Q: The target is the Schizosaccharomyces pombe zinc-type alcohol dehydrogenase-like protein PB24D3.08c: MVSNNAVIIKKYLDSTAGYPVIGEHLAFEKREFDLENAQVDEETPVLLKNIYTSVDPYLRMRMQSPKHASYIPPLELGKPFYNSTVAKVVKSTLDQYKPGMDVVFVSGWEEYTFVSKQALGFLQPINNPYKLPLIDFVGSLGMPSQTAYCGLKHIGKPKAGETIYISAASGAVGQMAGQLAKAMGLHVVGSVGSDEKFKICLDSGYDSVFNYKKESPFKALPRLCPKGIDIYFENVGGETMDAVLENMNLQGRIIFCGAISQYNNPNPYRVKNLGMVLVKSLTIQGFIVANILPQYQEQYFEEMPKLIAEGKIKYKCDVYDGLESAPEAFIGMLQGKNSGKTIVKIADE

The starting design is an 86-residue minibinder: SDLEGLSPSSRKFVENIQKGLDALEEQTKAVEAGKGDLFDLMKTVYQAWQAQQNPALNHLFGKRVNRLAKRFFELYRREEEAKAKQ

Modelled complex:
Amino acid sequence: MVSNNAVIIKKYLDSTAGYPVIGEHLAFEKREFDLENAQVDEETPVLLKNIYTSVDPYLRMRMQSPKHASYIPPLELGKPFYNSTVAKVVKSTLDQYKPGMDVVFVSGWEEYTFVSKQALGFLQPINNPYKLPLIDFVGSLGMPSQTAYCGLKHIGKPKAGETIYISAASGAVGQMAGQLAKAMGLHVVGSVGSDEKFKICLDSGYDSVFNYKKESPFKALPRLCPKGIDIYFENVGGETMDAVLENMNLQGRIIFCGAISQYNNPNPYRVKNLGMVLVKSLTIQGFIVANILPQYQEQYFEEMPKLIAEGKIKYKCDVYDGLESAPEAFIGMLQGKNSGKTIVKIADE
Amino acid sequence: SDLEGLSPSSRKFVENIQKGLDALEEQTKAVEAGKGDLFDLMKTVYQAWQAQQNPALNHLFGKRVNRLAKRFFELYRREEEAKAKQ
């Protein structure tokens, strides 16, 4: 007999406000498991040992009473939470999922998880040629780094020595884009909406940063990009685009990732300098990272792990040791007490 | 097909997601016919939903996953209504 302890949902939240209460809404539960005699079969062909699980804010929405409707399926009362997890195969009826294999799966907040045959298509083998710590597969190799990588590679097409400007530089995508651009040999300029965000950007390898709420982009960009701008990574939108168009070099590229300042604006800013696209032979291309072809995913998993292994890319995780800590980790993250990506270590690698 | 130019491992990855969605459709049909557990279906829907949050997969599968999630919410609503009448 071994432990198969879990964190279970006990009671739904009655409203959209407030925090879960340990012991009332969720609790750590001690459970035993006969691992030696546990059977995998055609209906449940794989047994996983969970190693690291992610703790995400939208798990709170899954705790809401169904009468408070959400776009996300609710959790089952009396059962474990479940979310993105790095795990190891310990038993399998399938040759493609051999014991000892590392995987990513939406597993339970528990020590061992059975995988149903219906869920096999979502069980993802980890390819780890650089022998990165397994935590990276729920941390640094997530969607923000894929967004930054694919935007730069597909649209930015950077050459060493070029200048890139990145808006929203302190965000998850901006931090990854800045580090990646620096690793590619670029001069990296960023902008943020408040001065307290400068340190995060400079620690991410930005050569310079300005506060767009205190200094106009029309003034800052000529000063910080004296050789002009070759690549613009757009996350914010608005008048910044006009300032960028004035300062872009011939054949410059604009990665239109987002326009956060415009999404809820009833009177959106109208870009005036689009004639510069003709004069300077610019490329403006939008993308939702989900539309990127699979060939960039394969290239990403060859290049990004190497940069992480070389210490050129860093991602801050807030790691809690042991599944018993998961309720506190979750509530603390909802309260803004975390410092980086909240992850729970369930077992040793 | 959209799989052309992928390595054998990347092609297998995408094909496994496709097989997973086919299995989820069969599971959904079974629950719609009164055969199977609604919360087991919910777990599988969430697993599929999380897979589409991987950017490479959402392009290929996002609409299909969203349609399956809507069928789940309709089944869930009908079960809750039936319980309220008892």

Where do they meet?

A: The binder's helix 2 lies across target Y58, Y82, N83, V106 and F122. Helix 1 also meets target F122, while helix 3 stretches from the target loop around V289 to the one around P73. All structures and binding outcomes here are computational predictions, presumably reasonable guesses but not measured results.

Q: What does M42A+P55T do?

A: It ranks better and becomes the baseline. In helix 2, methionine lies along target residues P73 to E76, whereas alanine only grazes that area. At the start of helix 3, threonine gives up proline's contacts with target M143, Q146 and V289 for faint ones nearby. Thinner contacts don't explain the gain, and this mutant cannot separate the substitutions.

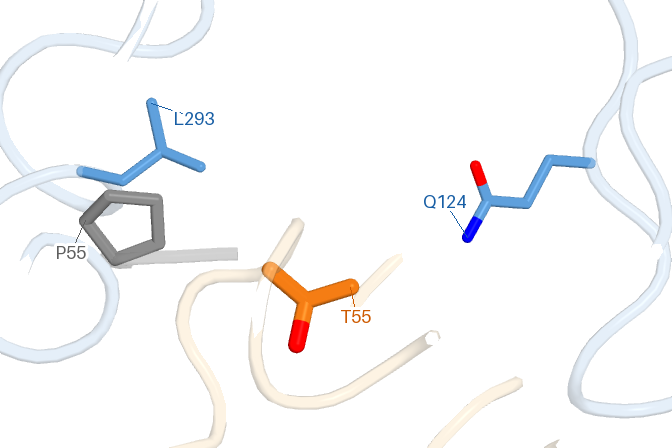
P55T near target Q124 and L293, with the old side chain gray, the new one orange and target residues blue. In every panel, a dashed line is a polar contact in that particular model; a bond that most other predictions lack is treated as absent in the text.

Q: And H59K?

A: The ranking is about level, so the baseline stays. Histidine in helix 3 rests against target P294, while lysine just brushes target A290. The histidine contact seems to contribute little.

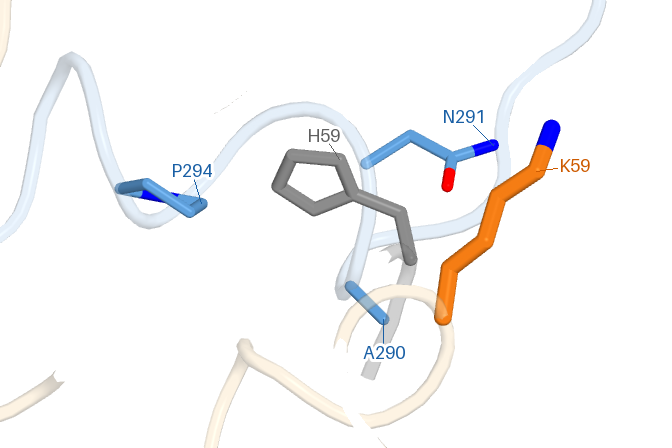
H59K beside target A290, N291 and P294.

Q: What about A56Y?

A: Predicted affinity is essentially unchanged, and alanine stays. Tyrosine extends this helix 3 contact from target P294 to L293 as well, but binder Y46 and F73 lose target P73 and Y71, respectively. Gains and losses may cancel.

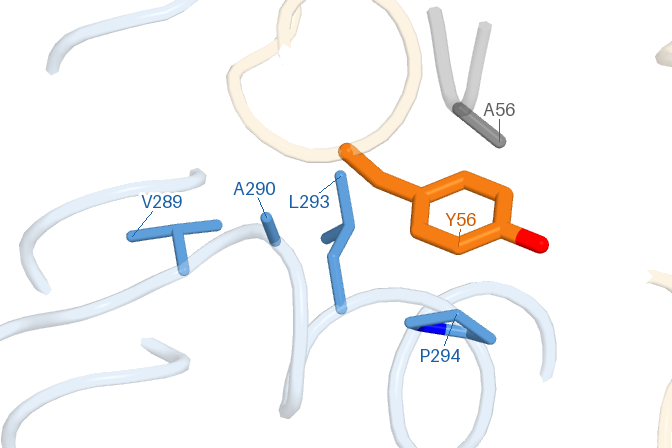
A56Y with target L293 and P294.

Q: How does F39D fare?

A: It is strongly disfavored by the calculation. Phenylalanine in helix 2 covers target L75 and E76. Aspartate loses the leucine and brings a negative charge close to the glutamate, probably trading hydrophobic contact for repulsion.

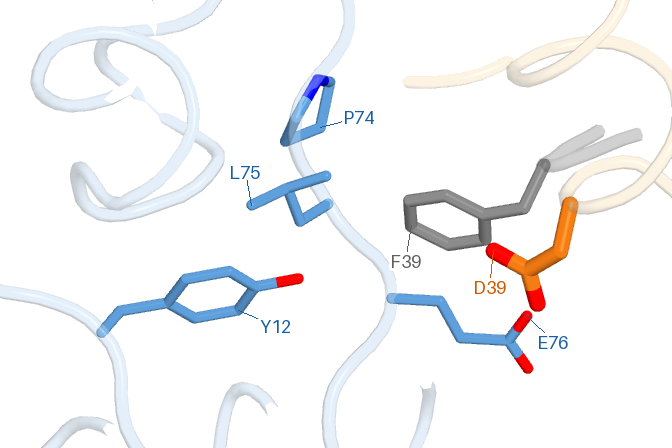
F39D near target L75 and E76.

Q: What happens with T55P?

A: This mutant comes out ahead in the prediction and is the new baseline. Threonine only skims target Q124, A290 and L293, while the restored proline settles against target C257. Its rigid ring may suit the start of a helix. Only M42A now differs from the start, which points to that substitution as the source of the earlier gain.

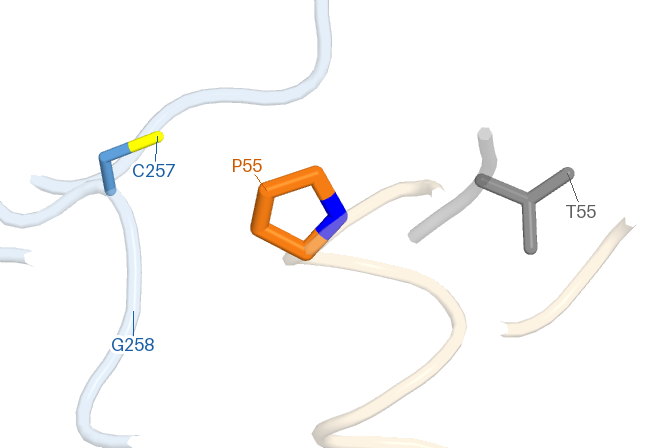
T55P beside target C257 and G258.

Q: And A42M+P55A?

A: It ranks far worse. Methionine again spreads along target P73 to E76, and alanine touches target V289 instead of C257. Binder F72 and E80 lose target P73 and P66, respectively. Bulk at 42 and flexibility at 55 could both hurt, though their shares are unknown.

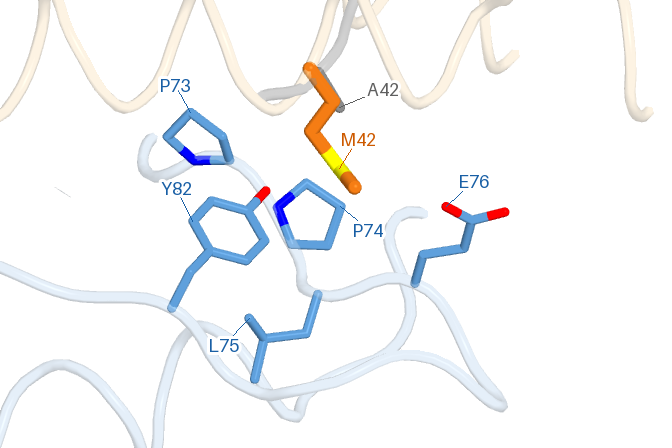
A42M along target P73, P74, L75 and E76.

Q: What does N54T change?

A: Predicted affinity decreases. In the loop between helices 2 and 3, threonine firms up asparagine's faint contact with target M143, but binder I17 parts from target F122. A branched side chain may alter the turn and shift helix 1.

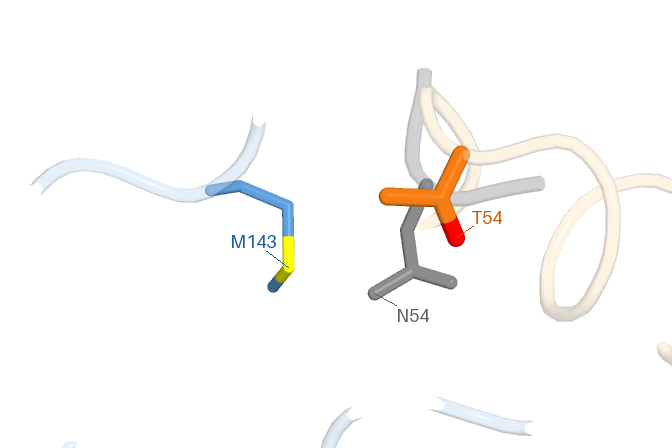
N54T next to target M143.

Q: How about F39R?

A: It is inferior by the score. Arginine keeps phenylalanine's contact with target E76 but loses L75, as aspartate does. With both charges falling behind, hydrophobic coverage of that leucine seems to matter more than complementing the glutamate's charge.

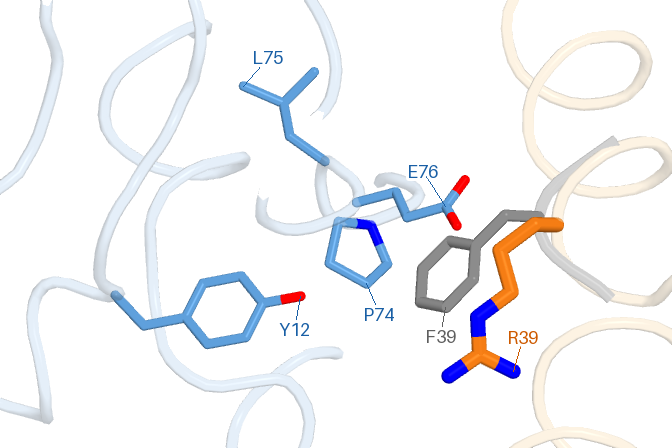
F39R near target L75 and E76.

Q: Where does A42M+Y76K land?

A: It comes out behind in the prediction. Methionine presses against target P74, which alanine only grazes. In helix 3, lysine replaces tyrosine's contact with that proline by reaching target P66 and forming a salt bridge with target E76. Binder V45 and I17 lose target P73 and F122, respectively. The salt bridge apparently cannot compensate, and either substitution could be responsible.

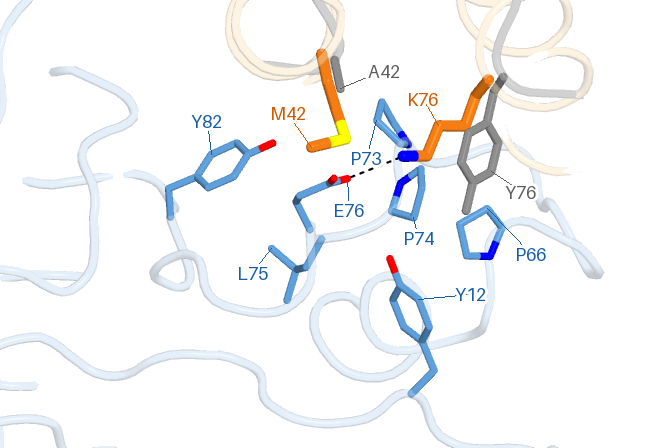
A42M+Y76K among target P66, P73, P74 and E76.

Q: And A56V?

A: The calculation favors it, so the baseline becomes M42A+A56V. Alanine, which by now touches target I288, gives way to a valine nestled against target P294 and Q297. Binder F13 also gains Q297. A compact hydrophobic group may fill this space without the losses seen with tyrosine, although that comparison involves an earlier baseline.

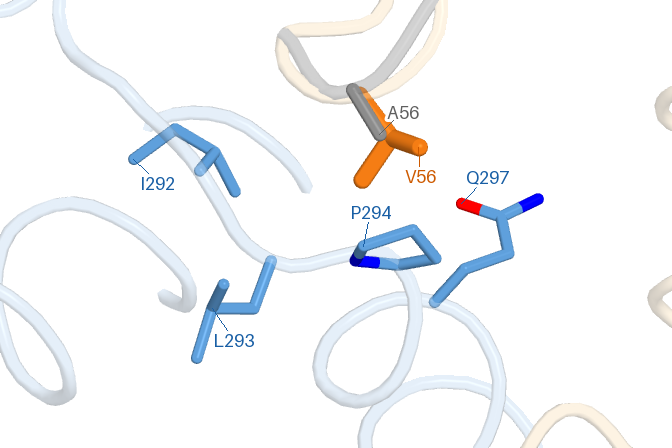
A56V with target I292, L293, P294 and Q297.

Q: What does F73V do?

A: It ranks worse. This helix 3 phenylalanine spans target S70, Y71, I72 and P73, whereas valine scarcely reaches S70. Binder F39 and E80 also lose target L75 and P66, respectively. Valine is hydrophobic but presumably too short to cover the loop.

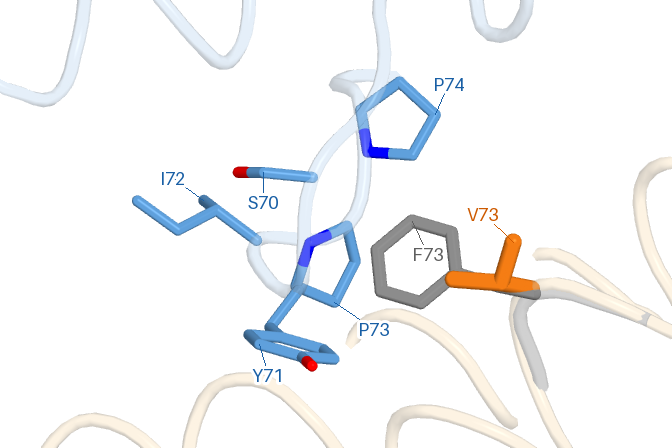
F73V facing target S70, Y71, I72 and P73.

Q: How does S7Q compare?

A: Predicted affinity decreases. Serine, in the loop before helix 1, hydrogen-bonds to target E298 through both backbone and side chain. Glutamine keeps only the backbone bond, and binder F13 loses target Q297. The short hydroxyl seems better placed than a long amide.

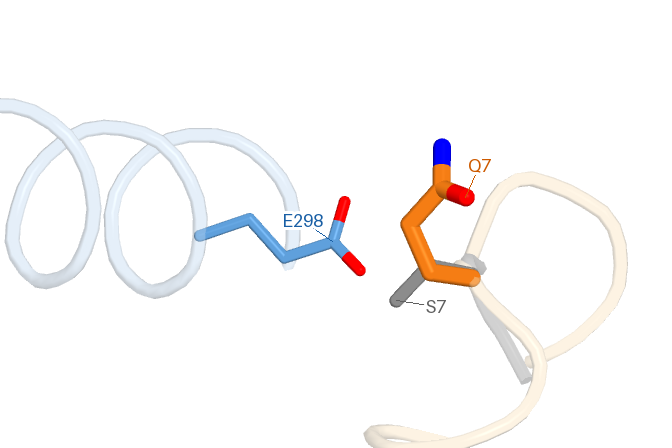
S7Q beside target E298.

Q: What about L6K+F13Y?

A: The pair is disfavored by the calculation. Lysine retains leucine's contact from the opening loop to target P294. In helix 1, tyrosine keeps target Q124 but exchanges Q297 for M143. Binder N54, P55 and V56 lose contacts with target Q297, I292 and P294, respectively. Added polarity at either position may unsettle this cluster.

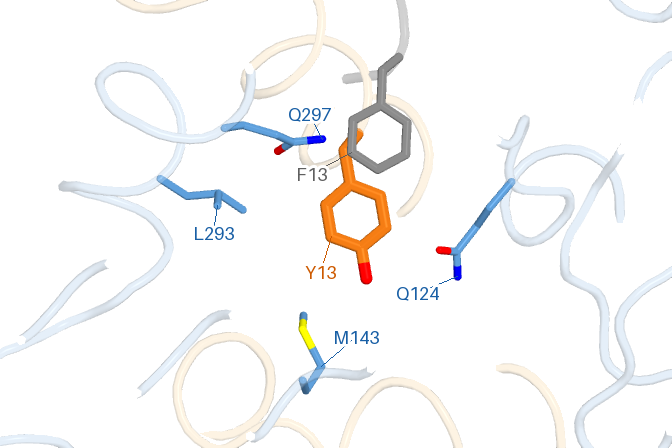
F13Y among target Q124, M143, L293 and Q297.

Q: And S7F?

A: It is inferior by the score. Phenylalanine leans on target P294 but forfeits serine's hydrogen bonds to target E298, while binder F13 and N54 lose target Q297. Like glutamine, it lacks serine's side-chain bond, a plausible shared cause.

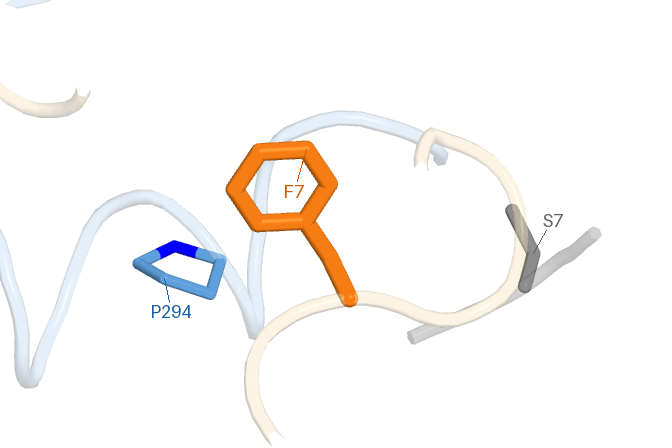
S7F near target P294.

Q: What comes of K43Y+Q53W?

A: This mutant comes out behind in the prediction. Both helix 2 positions gain contacts: tyrosine keeps target Y82, adds F105 and hydrogen-bonds to the V106 backbone, while tryptophan meets target Y58 in place of glutamine's faint touch on M143. Yet binder L6, S7 and F13 lose contacts with target P294, E298 and Q297, respectively. The added bulk may tilt that end away, though neither substitution can be singled out.

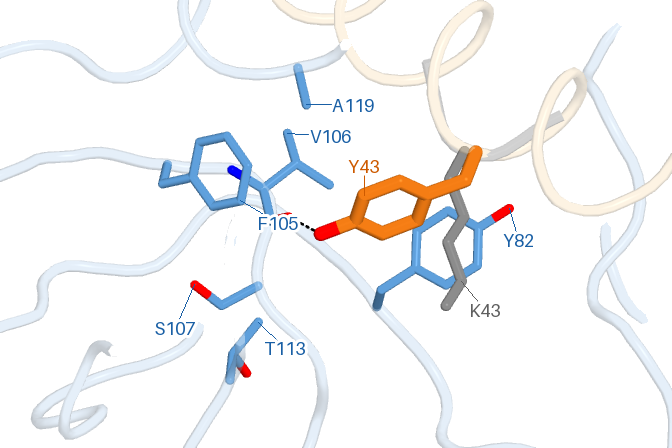
K43Y with target Y82, F105 and V106.

Q: How does N58Q fare?

A: It ranks worse. Asparagine in helix 3 lightly touches target I288 and V289, while glutamine finds no stable partner. Binder S9 gains a hydrogen bond to target E298, but S7 loses its backbone bond there, and binder A51 and N54 lose target F122 and Q297, respectively. The longer side chain may disturb how the binder sits.

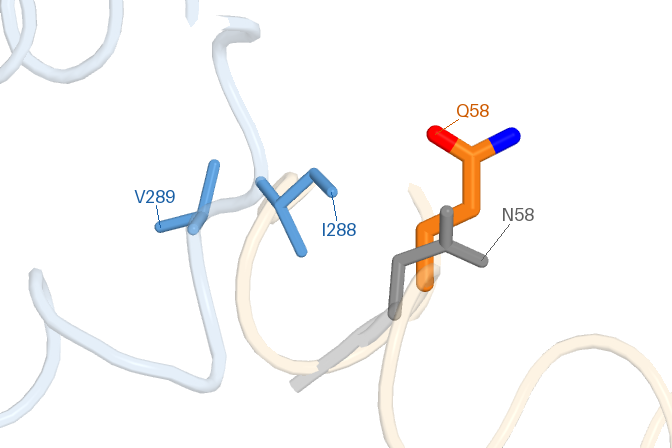
N58Q near target I288 and V289.

Q: Which design is best overall?

A: M42A+A56V, which ranks far better than the start and has a confidently predicted interface: SDLEGLSPSSRKFVENIQKGLDALEEQTKAVEAGKGDLFDLAKTVYQAWQAQQNPVLNHLFGKRVNRLAKRFFELYRREEEAKAKQ

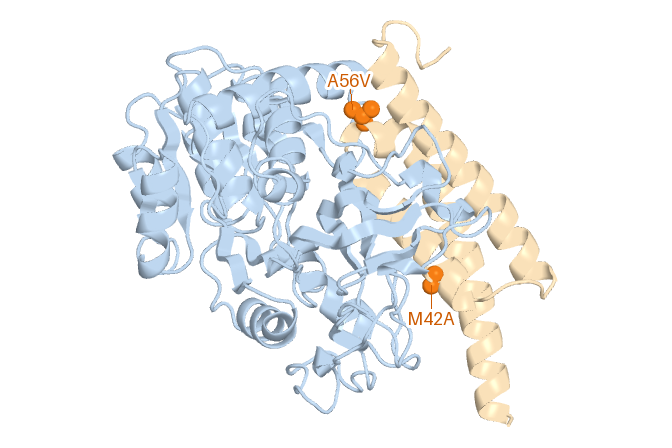
The final complex, with the target pale blue, the binder pale orange and the M42A and A56V side chains as orange spheres.

Q: What does this target want from a binder?

A: The modelled core, which no mutant varies, has aromatic Y46 and W49 against target I72, with Q47 and Q50 hydrogen-bonding to target V106, Y58 and N83. Binder I17, L21, A48 and A51 surround target F122.

Along the target loop from S70 to E76, the predictions favor phenylalanines at binder positions 39 and 73 and a small alanine at 42. At the other end, they favor serine at 7 for target E298, proline at 55, compact valine at 56 and asparagines at 54 and 58. They disfavor charge at 39, especially negative charge, shrinking 73 and enlarging 7. They also argue against added bulk that gains local contacts at the expense of those around target P294 to E298.